# Mutations in a minibinder against the potential acrAB operon repressor

The target was the potential acrAB operon repressor from Pseudomonadota.

Target sequence: MSGLRKERRDVARHRGAILDAASHVFAEQGVHVSLDAVVEAAGVGRATLYRHFPDRAALLLALFEREMAAVSRASVDVEPGQALFSMIAQSGRAAREAPALADAWRAVAADHPQLQERQREFVRLFEAPLAAALSEGAVRPDLKISDVLAVIRMVIAASRQEDADEDQTASRVLDLVLKGILRRDQ

Starting binder sequence: MISGLSLEELLDALKSSDSPGLRILRDALESFYRYVKRNGDDDDSSDFSRAVDIAKEVFEADLDQ

The predicted pose of the binder on its target:
């Protein structure tokens, strides 16, 4: 293995460790996350962390991109007309794993146009799945992207409840809403 | 008529329901509402208004059962 490949693997390993630690720290501290808390939790050098993530916005962007990829992957090996539902459910699971992250994102994104644009890109991920669901008759014909956003927001809000007995709260909200909105006249 | 309910009236009606699903829906709406009040911009308020409309439709569908 060449020294360049070893360096690339070391950088990727450090980035992964930083993001894992950050996800945990955001879950505990929310909008009050400090990069120094992430340095401590990740077990990497302070210079190494700041080289990857010069500020909280950079860290939040990387965490958000990881979640966007997970939502996109939820459509893999799923029939196109069913991808919408899998992607919404994944959004709820992501929110349950890091309930304070959405609050931290919103607090920082207000002053960061790049984060606002990335959030708009997240919304656009659902356009093709919605079109497929409409085309295949999997949802009622008047459903719009704004409805999908509202459903996602409800699923996320439900998933932020910290009741130990509510392991499947996001799935329950999704089932209820889908039965009430997506299939009312079927 | 569910469509004419204010937010407070809707939340009260959902709270009083015998349906466990409707109580979960109320909790989700309340959590979303608190987020919007604390952090909300115009987009958040619009998404919340849409969620309220959806919840009313779900409630109406449940009553028709």
């Amino acid at each position: 293995m060449s020294g360049l490949r070893k360096e690339r693997r070391d950088v990727a390993r450090h980035r992964g460790a930083i993001l894992d630690a950050a996800s945990h720290v955001f879950a505990e501290q929310g909008v009050h996350v400090s990069l120094d808390a992430v340095v401590e939790a990740a077990g990497v050098g302070r210079a190494t962390l700041y080289r990857h993530f010069p500020d909280r916005a950079a860290l939040l962007l990387a965490l958000f991109e990881r979640e966007m990829a997970a939502v996109s992957r939820a459509s893999v090996d799923v029939e196109p007309g069913q991808a919408l539902f899998s992607m919404i459910a994944q959004s709820g699971r992501a929110a349950r794993e890091a309930p304070a992250l959405a609050d931290a994102w919103r607090a920082v994104a207000a002053d960061h146009p790049q984060l606002q644009e990335r959030q708009r890109e997240f919304v656009r991920l659902f356009e093709a799945p919605l079109a497929a669901a409409l085309s295949e008759g999997a949802v009622r014909p008047d459903l719009k992207i704004s409805d999908v956003l509202a459903v996602i927001r409800m699923v996320i809000a439900a998933s932020r409840q910290e009741d130990a007995d509510e392991d499947q709260t996001a799935s329950r909200v999704l089932d209820l809403v889908l039965k009430g909105i997506l299939r009312r006249d079927q | 008529m569910i469509s004419g309910l204010s937010l407070e009236e809707l939340l009260d009606a959902l709270k009083s329901s015998d349906s466990p699903g409707l109580r979960i829906l109320r909790d989700a709406l309340e959590s979303f509402y608190r987020y919007v009040k604390r952090n909300g911009d115009d987009d958040d308020s619009s998404d919340f208004s849409r969620a309220v409309d959806i919840a009313k439709e779900v409630f109406e569908a449940d009553l028709d059962q």

All structures and binding effects were computed rather than measured, and may be mistaken.

## R50L/A51L

The predicted effect of R50L/A51L on binding was strongly detrimental. In binder helix 3, R50 had rested against target S146 and formed a salt bridge with D147, while A51 met target M154. The mutant could not be placed reliably. Loss of the charge pair or crowding by the larger leucine at position 51 could have been responsible.

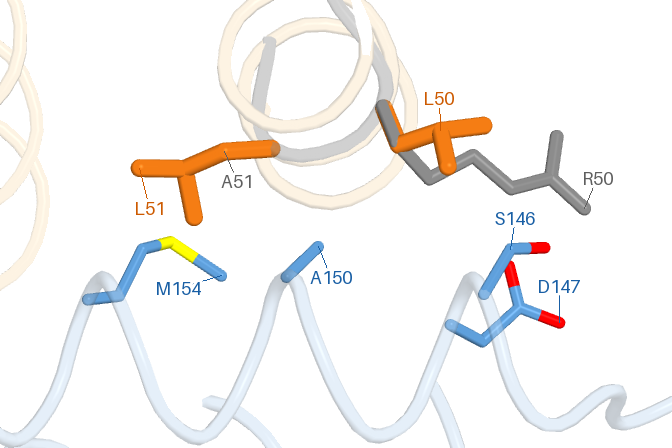
R50L/A51L overlaid on the parent pose near target S146, D147 and M154, with old side chains gray, new ones orange and target residues blue. The close-ups each come from a single predicted structure, whose polar contacts are dashed; the discussion ignores those that don't recur across predictions.

## D44S

Predicted affinity after D44S was greatly reduced. D44, in binder helix 3, had formed salt bridges with target R106 and R153, and no dependable binding mode emerged without it. A short, neutral serine probably could not replace a carboxylate between these arginines.

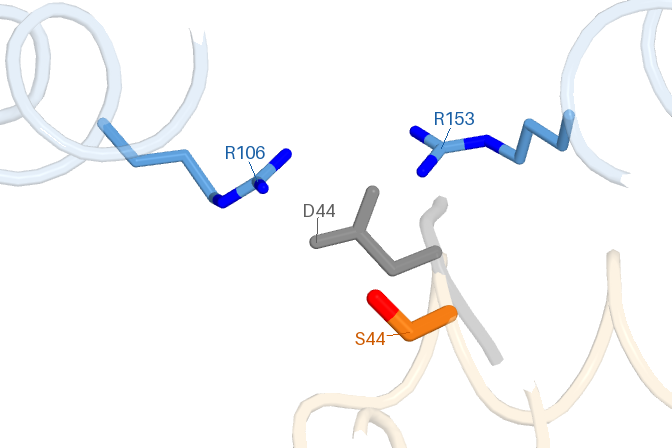
D44S beside target R106 and R153.

## N39Y/D47I

With N39Y/D47I, computed affinity improved greatly over the parent sequence. In binder helix 3, D47 had contacted target L149 and paired with R153, whereas I47 lay against L149 and A150. In helix 2, N39 had grazed target D103, and Y39 found no consistent partner. A hydrophobic side chain plausibly suited the L149/A150 patch better than an acid, although neither mutation was tested alone. Both were carried forward.

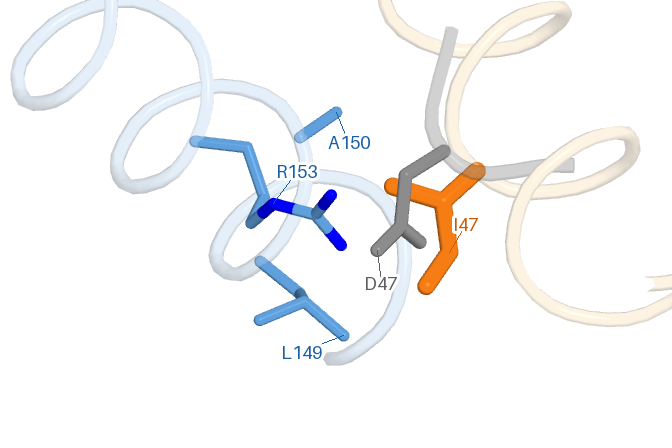
D47I with target L149, A150 and R153.

## L29R/E57F

The modelled effect of L29R/E57F on binding was highly unfavorable. L29 in binder helix 2 had only brushed target M154, while E57 in helix 3 formed a salt bridge with target R140. The mutant's position on the target was uncertain. It both removed that acid and introduced a charge near a nonpolar methionine, and either may have been costly.

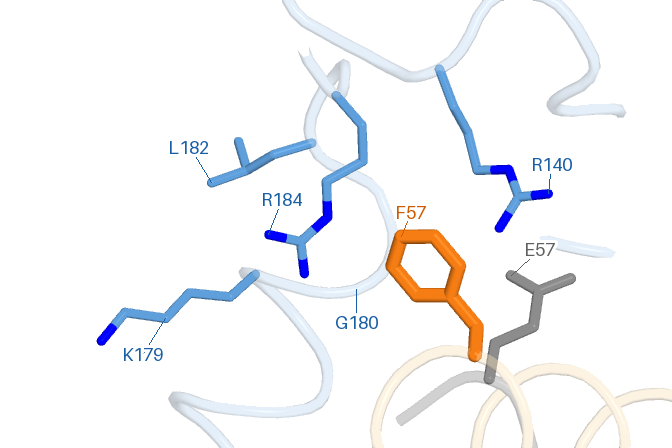
E57F near target R140, K179 and R184.

## D27P

Expected affinity after D27P fell sharply. This position in binder helix 2 touched target Q161 before and after, and binder Y39 gained contact with target A107, so the contacts did not explain the decline. Proline lacks the amide hydrogen used in helical hydrogen bonds and may have distorted the helix.

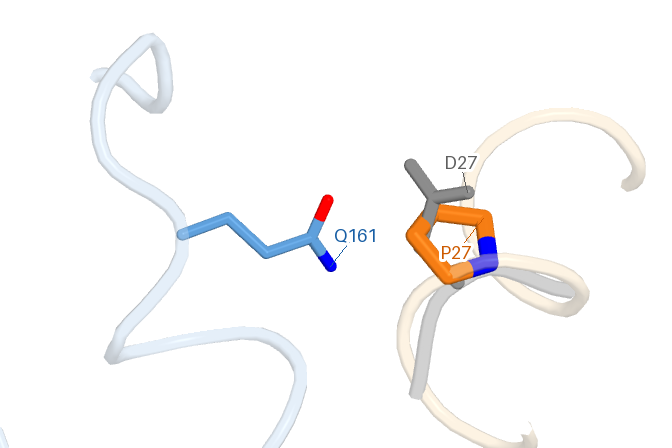
D27P next to target Q161.

## Y39I

Y39I left predicted affinity diminished relative to the parent sequence. Unlike the tyrosine, which had no stable contact, I39 in binder helix 2 leaned on target D103 and R106. Binder R38 gained a salt bridge to target D103 and binder D27 a backbone hydrogen bond to target Q161, but binder I24 lost target V173. The added contacts may have come at the expense of fit elsewhere along the helix.

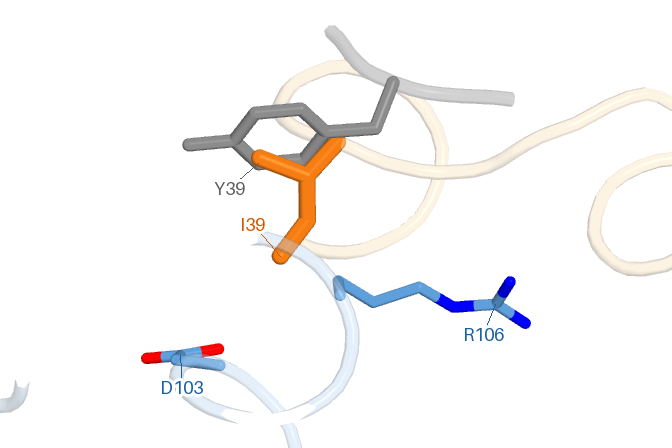
Y39I with target D103 and R106.

## I47L

The computed effect of I47L on binding was detrimental. In binder helix 3, leucine kept the contact with target L149 but exchanged A150 for the polar S146. Since the two side chains are isomers, shape probably mattered, with the β-branched isoleucine better matching the nonpolar patch.

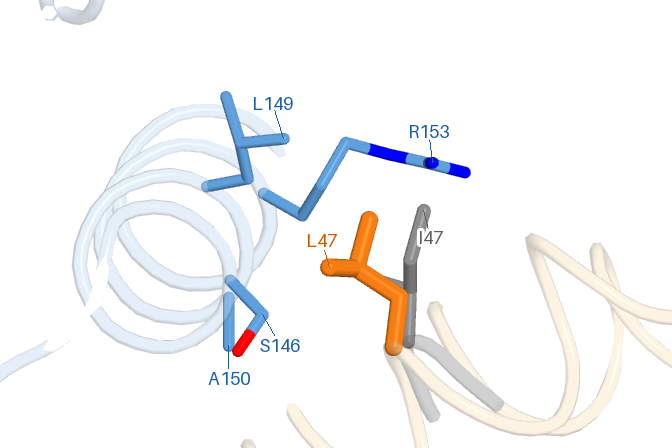
I47L among target S146, L149, A150 and R153.

## F32H/E57D

Predicted affinity after F32H/E57D was much lower. H32 in binder helix 2 still lay against target R153, and D57 in helix 3 kept the salt bridge to target R140 while adding one to R184. These contacts offered no clear explanation. The greater polarity of histidine or the shorter reach of aspartate may have impaired the fit.

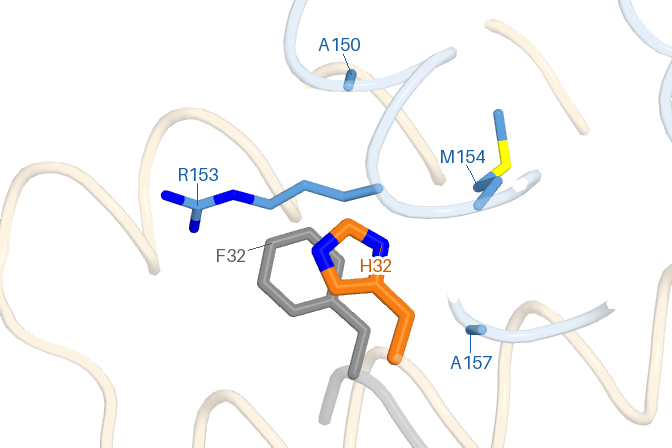
F32H near target R153, M154 and A157.

## L22I/E57V

With L22I/E57V, modelled affinity declined from that of the parent sequence. Position 22 in binder helix 2 made only marginal contact with target L176 in either form. In helix 3, V57 touched target I181 but gave up the salt bridge to R140. The nonpolar contact may not have repaid that loss, though a cost from L22I could not be excluded.

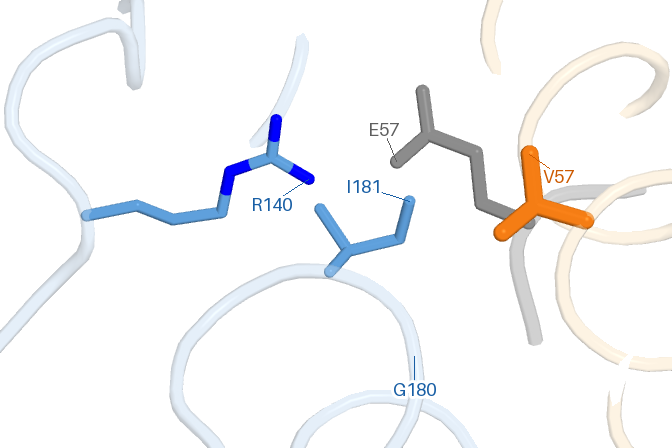
E57V with target R140, G180 and I181.

## V58K/A61Q

The effect of V58K/A61Q on binding was predicted to be severely detrimental. In binder helix 3, V58 had nestled against target L176 and V177, whereas A61 had no persistent partner. No reliable complex was obtained. Placing a charged lysine against those aliphatic residues was the likelier cause, but the mutations were not separated.

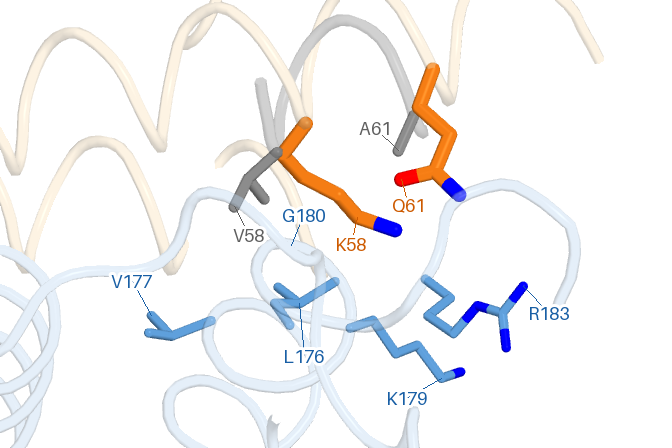
V58K/A61Q near target L176, V177, K179 and R183.

## I24V/A51L

Computed affinity after I24V/A51L dropped steeply. I24 in binder helix 2 had contacted target T169 and V173, with a backbone hydrogen bond to Q161, and A51 in helix 3 had faced target M154. Like the earlier mutant containing A51L, this one had no well-defined placement. That suggested limited room at position 51, although shortening I24 could also have loosened the packing.

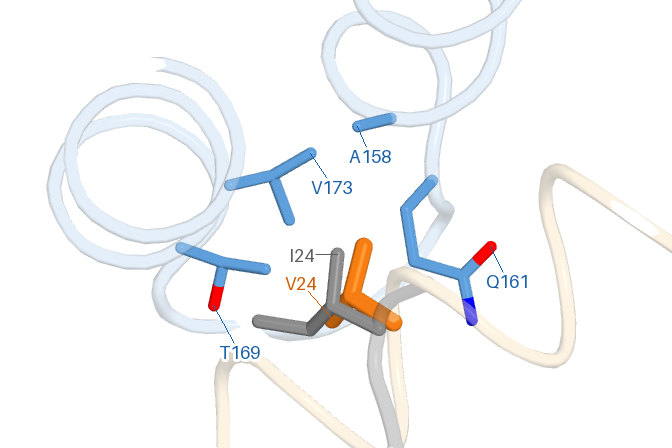
I24V with target Q161, T169 and V173.

## I54F

I54F left expected affinity far below that of the parent sequence. I54 in binder helix 3 had sat against target D147 and M154. Phenylalanine kept D147 and reached L143, A150, V151, G180 and I181, but lost M154. Despite its wider reach, the rigid ring was probably too bulky for this site.

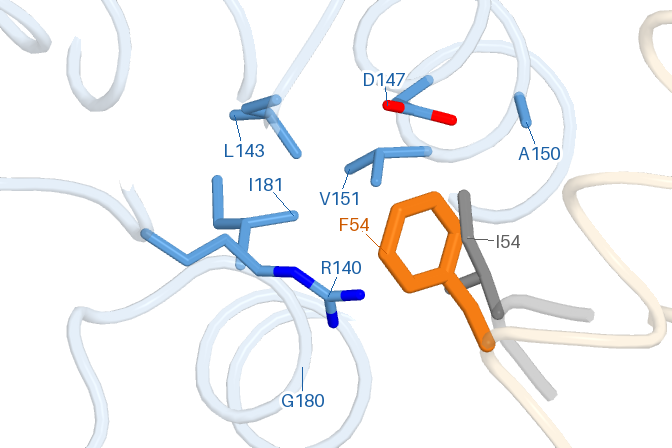
I54F among target L143, D147, A150, V151 and I181.

## L29M/F32I

The predicted effect of L29M/F32I on binding was strongly unfavorable. In binder helix 2, L29 had skimmed target M154 and F32 had rested on R153, but the mutant could not be positioned with confidence. An aromatic ring offers arginine a flat surface that isoleucine lacks, which may explain the result, though L29M could have contributed.

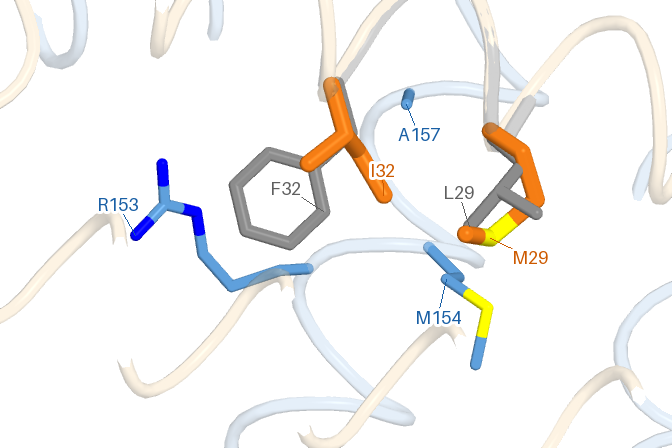
L29M/F32I overlaid on the parent pose near target R153, M154 and A157.

## D27H/A28K

Modelled affinity after D27H/A28K was greatly reduced. In binder helix 2, D27 had touched target Q161, and A28 had fitted against A157 and A158. The mutant yielded no trustworthy arrangement. Alanines facing one another allow helices to approach closely, so a long, charged lysine was probably hard to accommodate; the role of H27 remained unresolved.

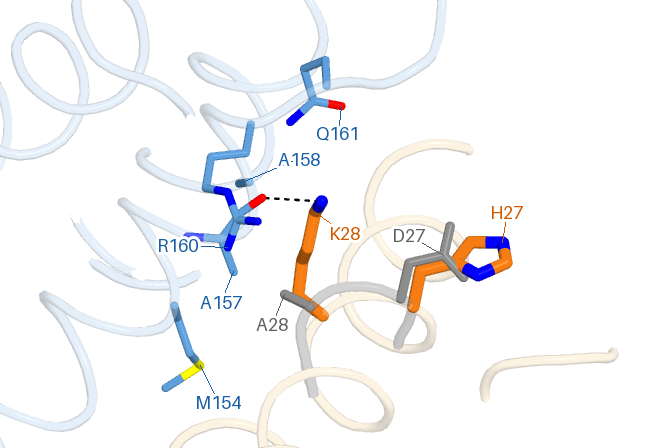
D27H/A28K beside target A157, A158 and Q161.

## R50H

With R50H, predicted affinity fell far short of the parent sequence. R50 in binder helix 3 had formed a salt bridge with target D147 while lying near the similarly charged R140. Histidine instead contacted S146 and hydrogen-bonded to both S146 and D147. The charge pair appeared to be worth more than these bonds, even allowing for repulsion from R140.

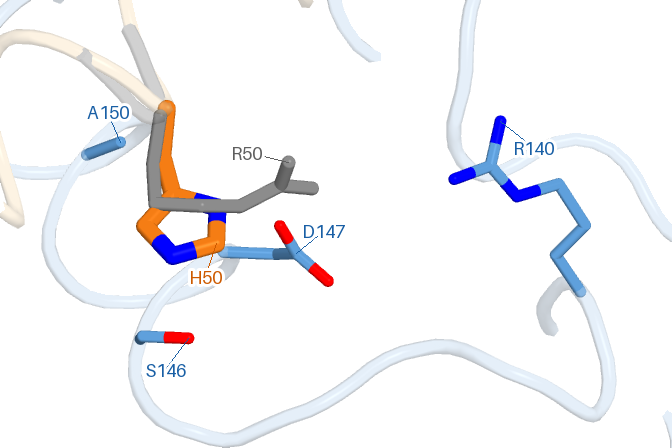
R50H with target R140, S146 and D147.

## I54S

The computed effect of I54S on binding was highly detrimental. It removed the hydrocarbon bulk that binder helix 3 had presented to target D147 and M154, and no convincing binding mode remained. Together with I54F, this suggested that the site needed a hydrophobic side chain of intermediate size.

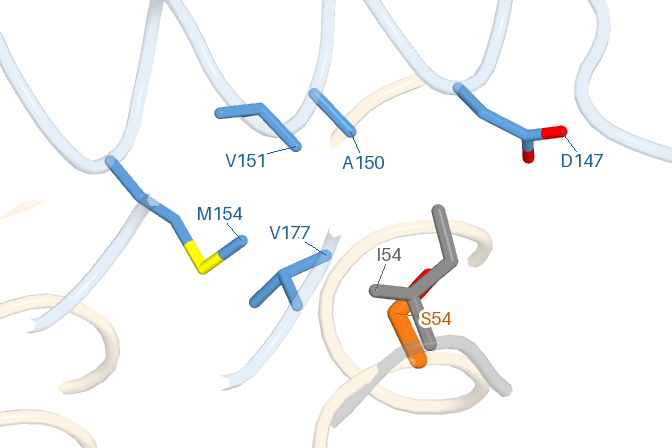
I54S near target D147, V151 and M154.

## Y35S

Predicted affinity after Y35S improved. Y35 in binder helix 2 had leaned on target R106, whereas serine hydrogen-bonded to target R153. Binder Y39 also gained contact with target A107. The smaller residue may have supplied a well-placed hydroxyl while letting Y39, a helical turn away, settle onto the target. Y35S was carried forward into the parent sequence.

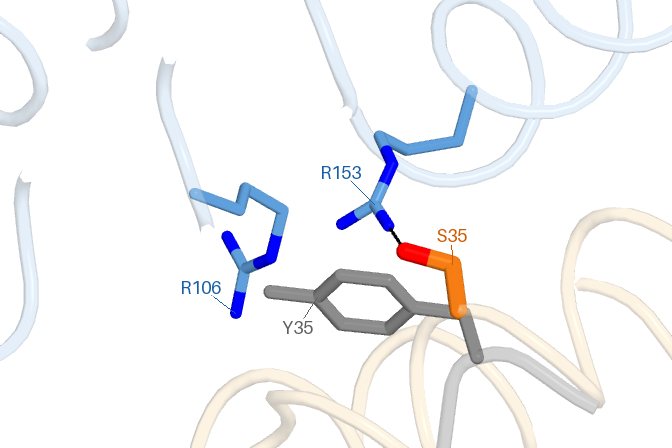
Y35S with target R106 and R153.

## D44N

D44N left computed affinity diminished relative to the parent sequence. In binder helix 3, the salt bridges to target R106 and R153 gave way to a hydrogen bond with R153 alone. Asparagine is nearly the same shape as aspartate, so this result, like that of D44S, pointed to the importance of the negative charge.

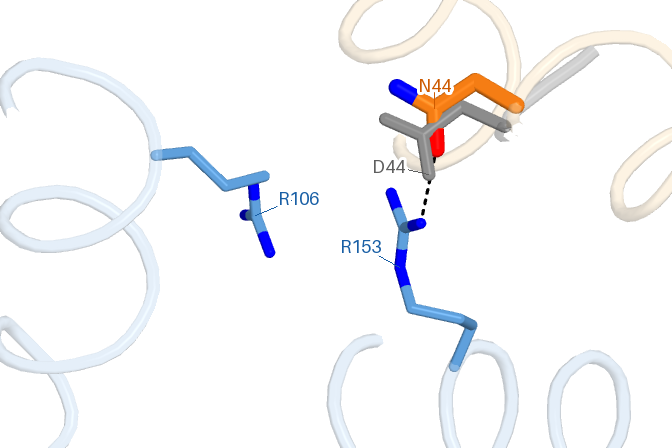
D44N beside target R106 and R153.

## The resulting design and the target's preferences

The best design carried Y35S/N39Y/D47I. Its interface was modelled with confidence, and it was predicted to bind far better than the starting sequence.

Final binder sequence: MISGLSLEELLDALKSSDSPGLRILRDALESFYRSVKRYGDDDDSSIFSRAVDIAKEVFEADLDQ

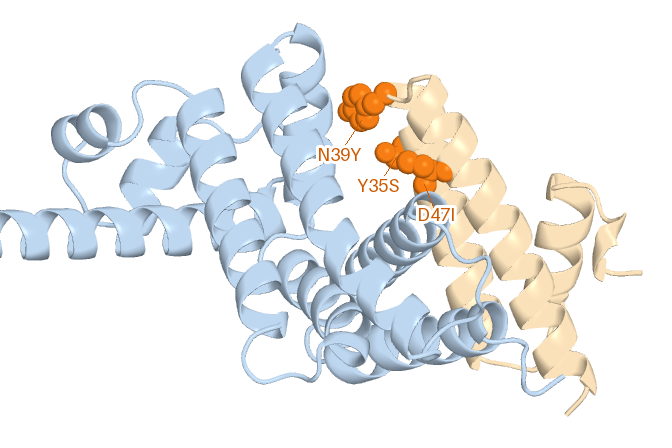
The final complex, with the target pale blue, the binder pale orange and the side chains changed by Y35S/N39Y/D47I as orange spheres.

The predictions favored closely fitted nonpolar side chains on binder helices 2 and 3. Isoleucine was preferred at position 47, against target L149 and A150, and at position 54, against target D147, M154 and I181. Evidence from paired mutations, which was less direct, supported keeping small residues at 28 and 51, phenylalanine at 32 against target R153, and aliphatic residues at 24 and 58 against target V173 and L176, respectively.

Among polar positions, the predictions favored an acid at 44 for target R106 and R153, arginine at 50 for target D147, and probably glutamate at 57 for target R140. Serine at 35 offered a hydrogen bond to target R153, and alongside it tyrosine at 39 lay against target R106 and A107.

The models disfavored neutralizing those salt bridges, placing proline in helix 2, and adding bulk or charge at closely packed sites. A mutant that touched more of the target was not necessarily predicted to bind better.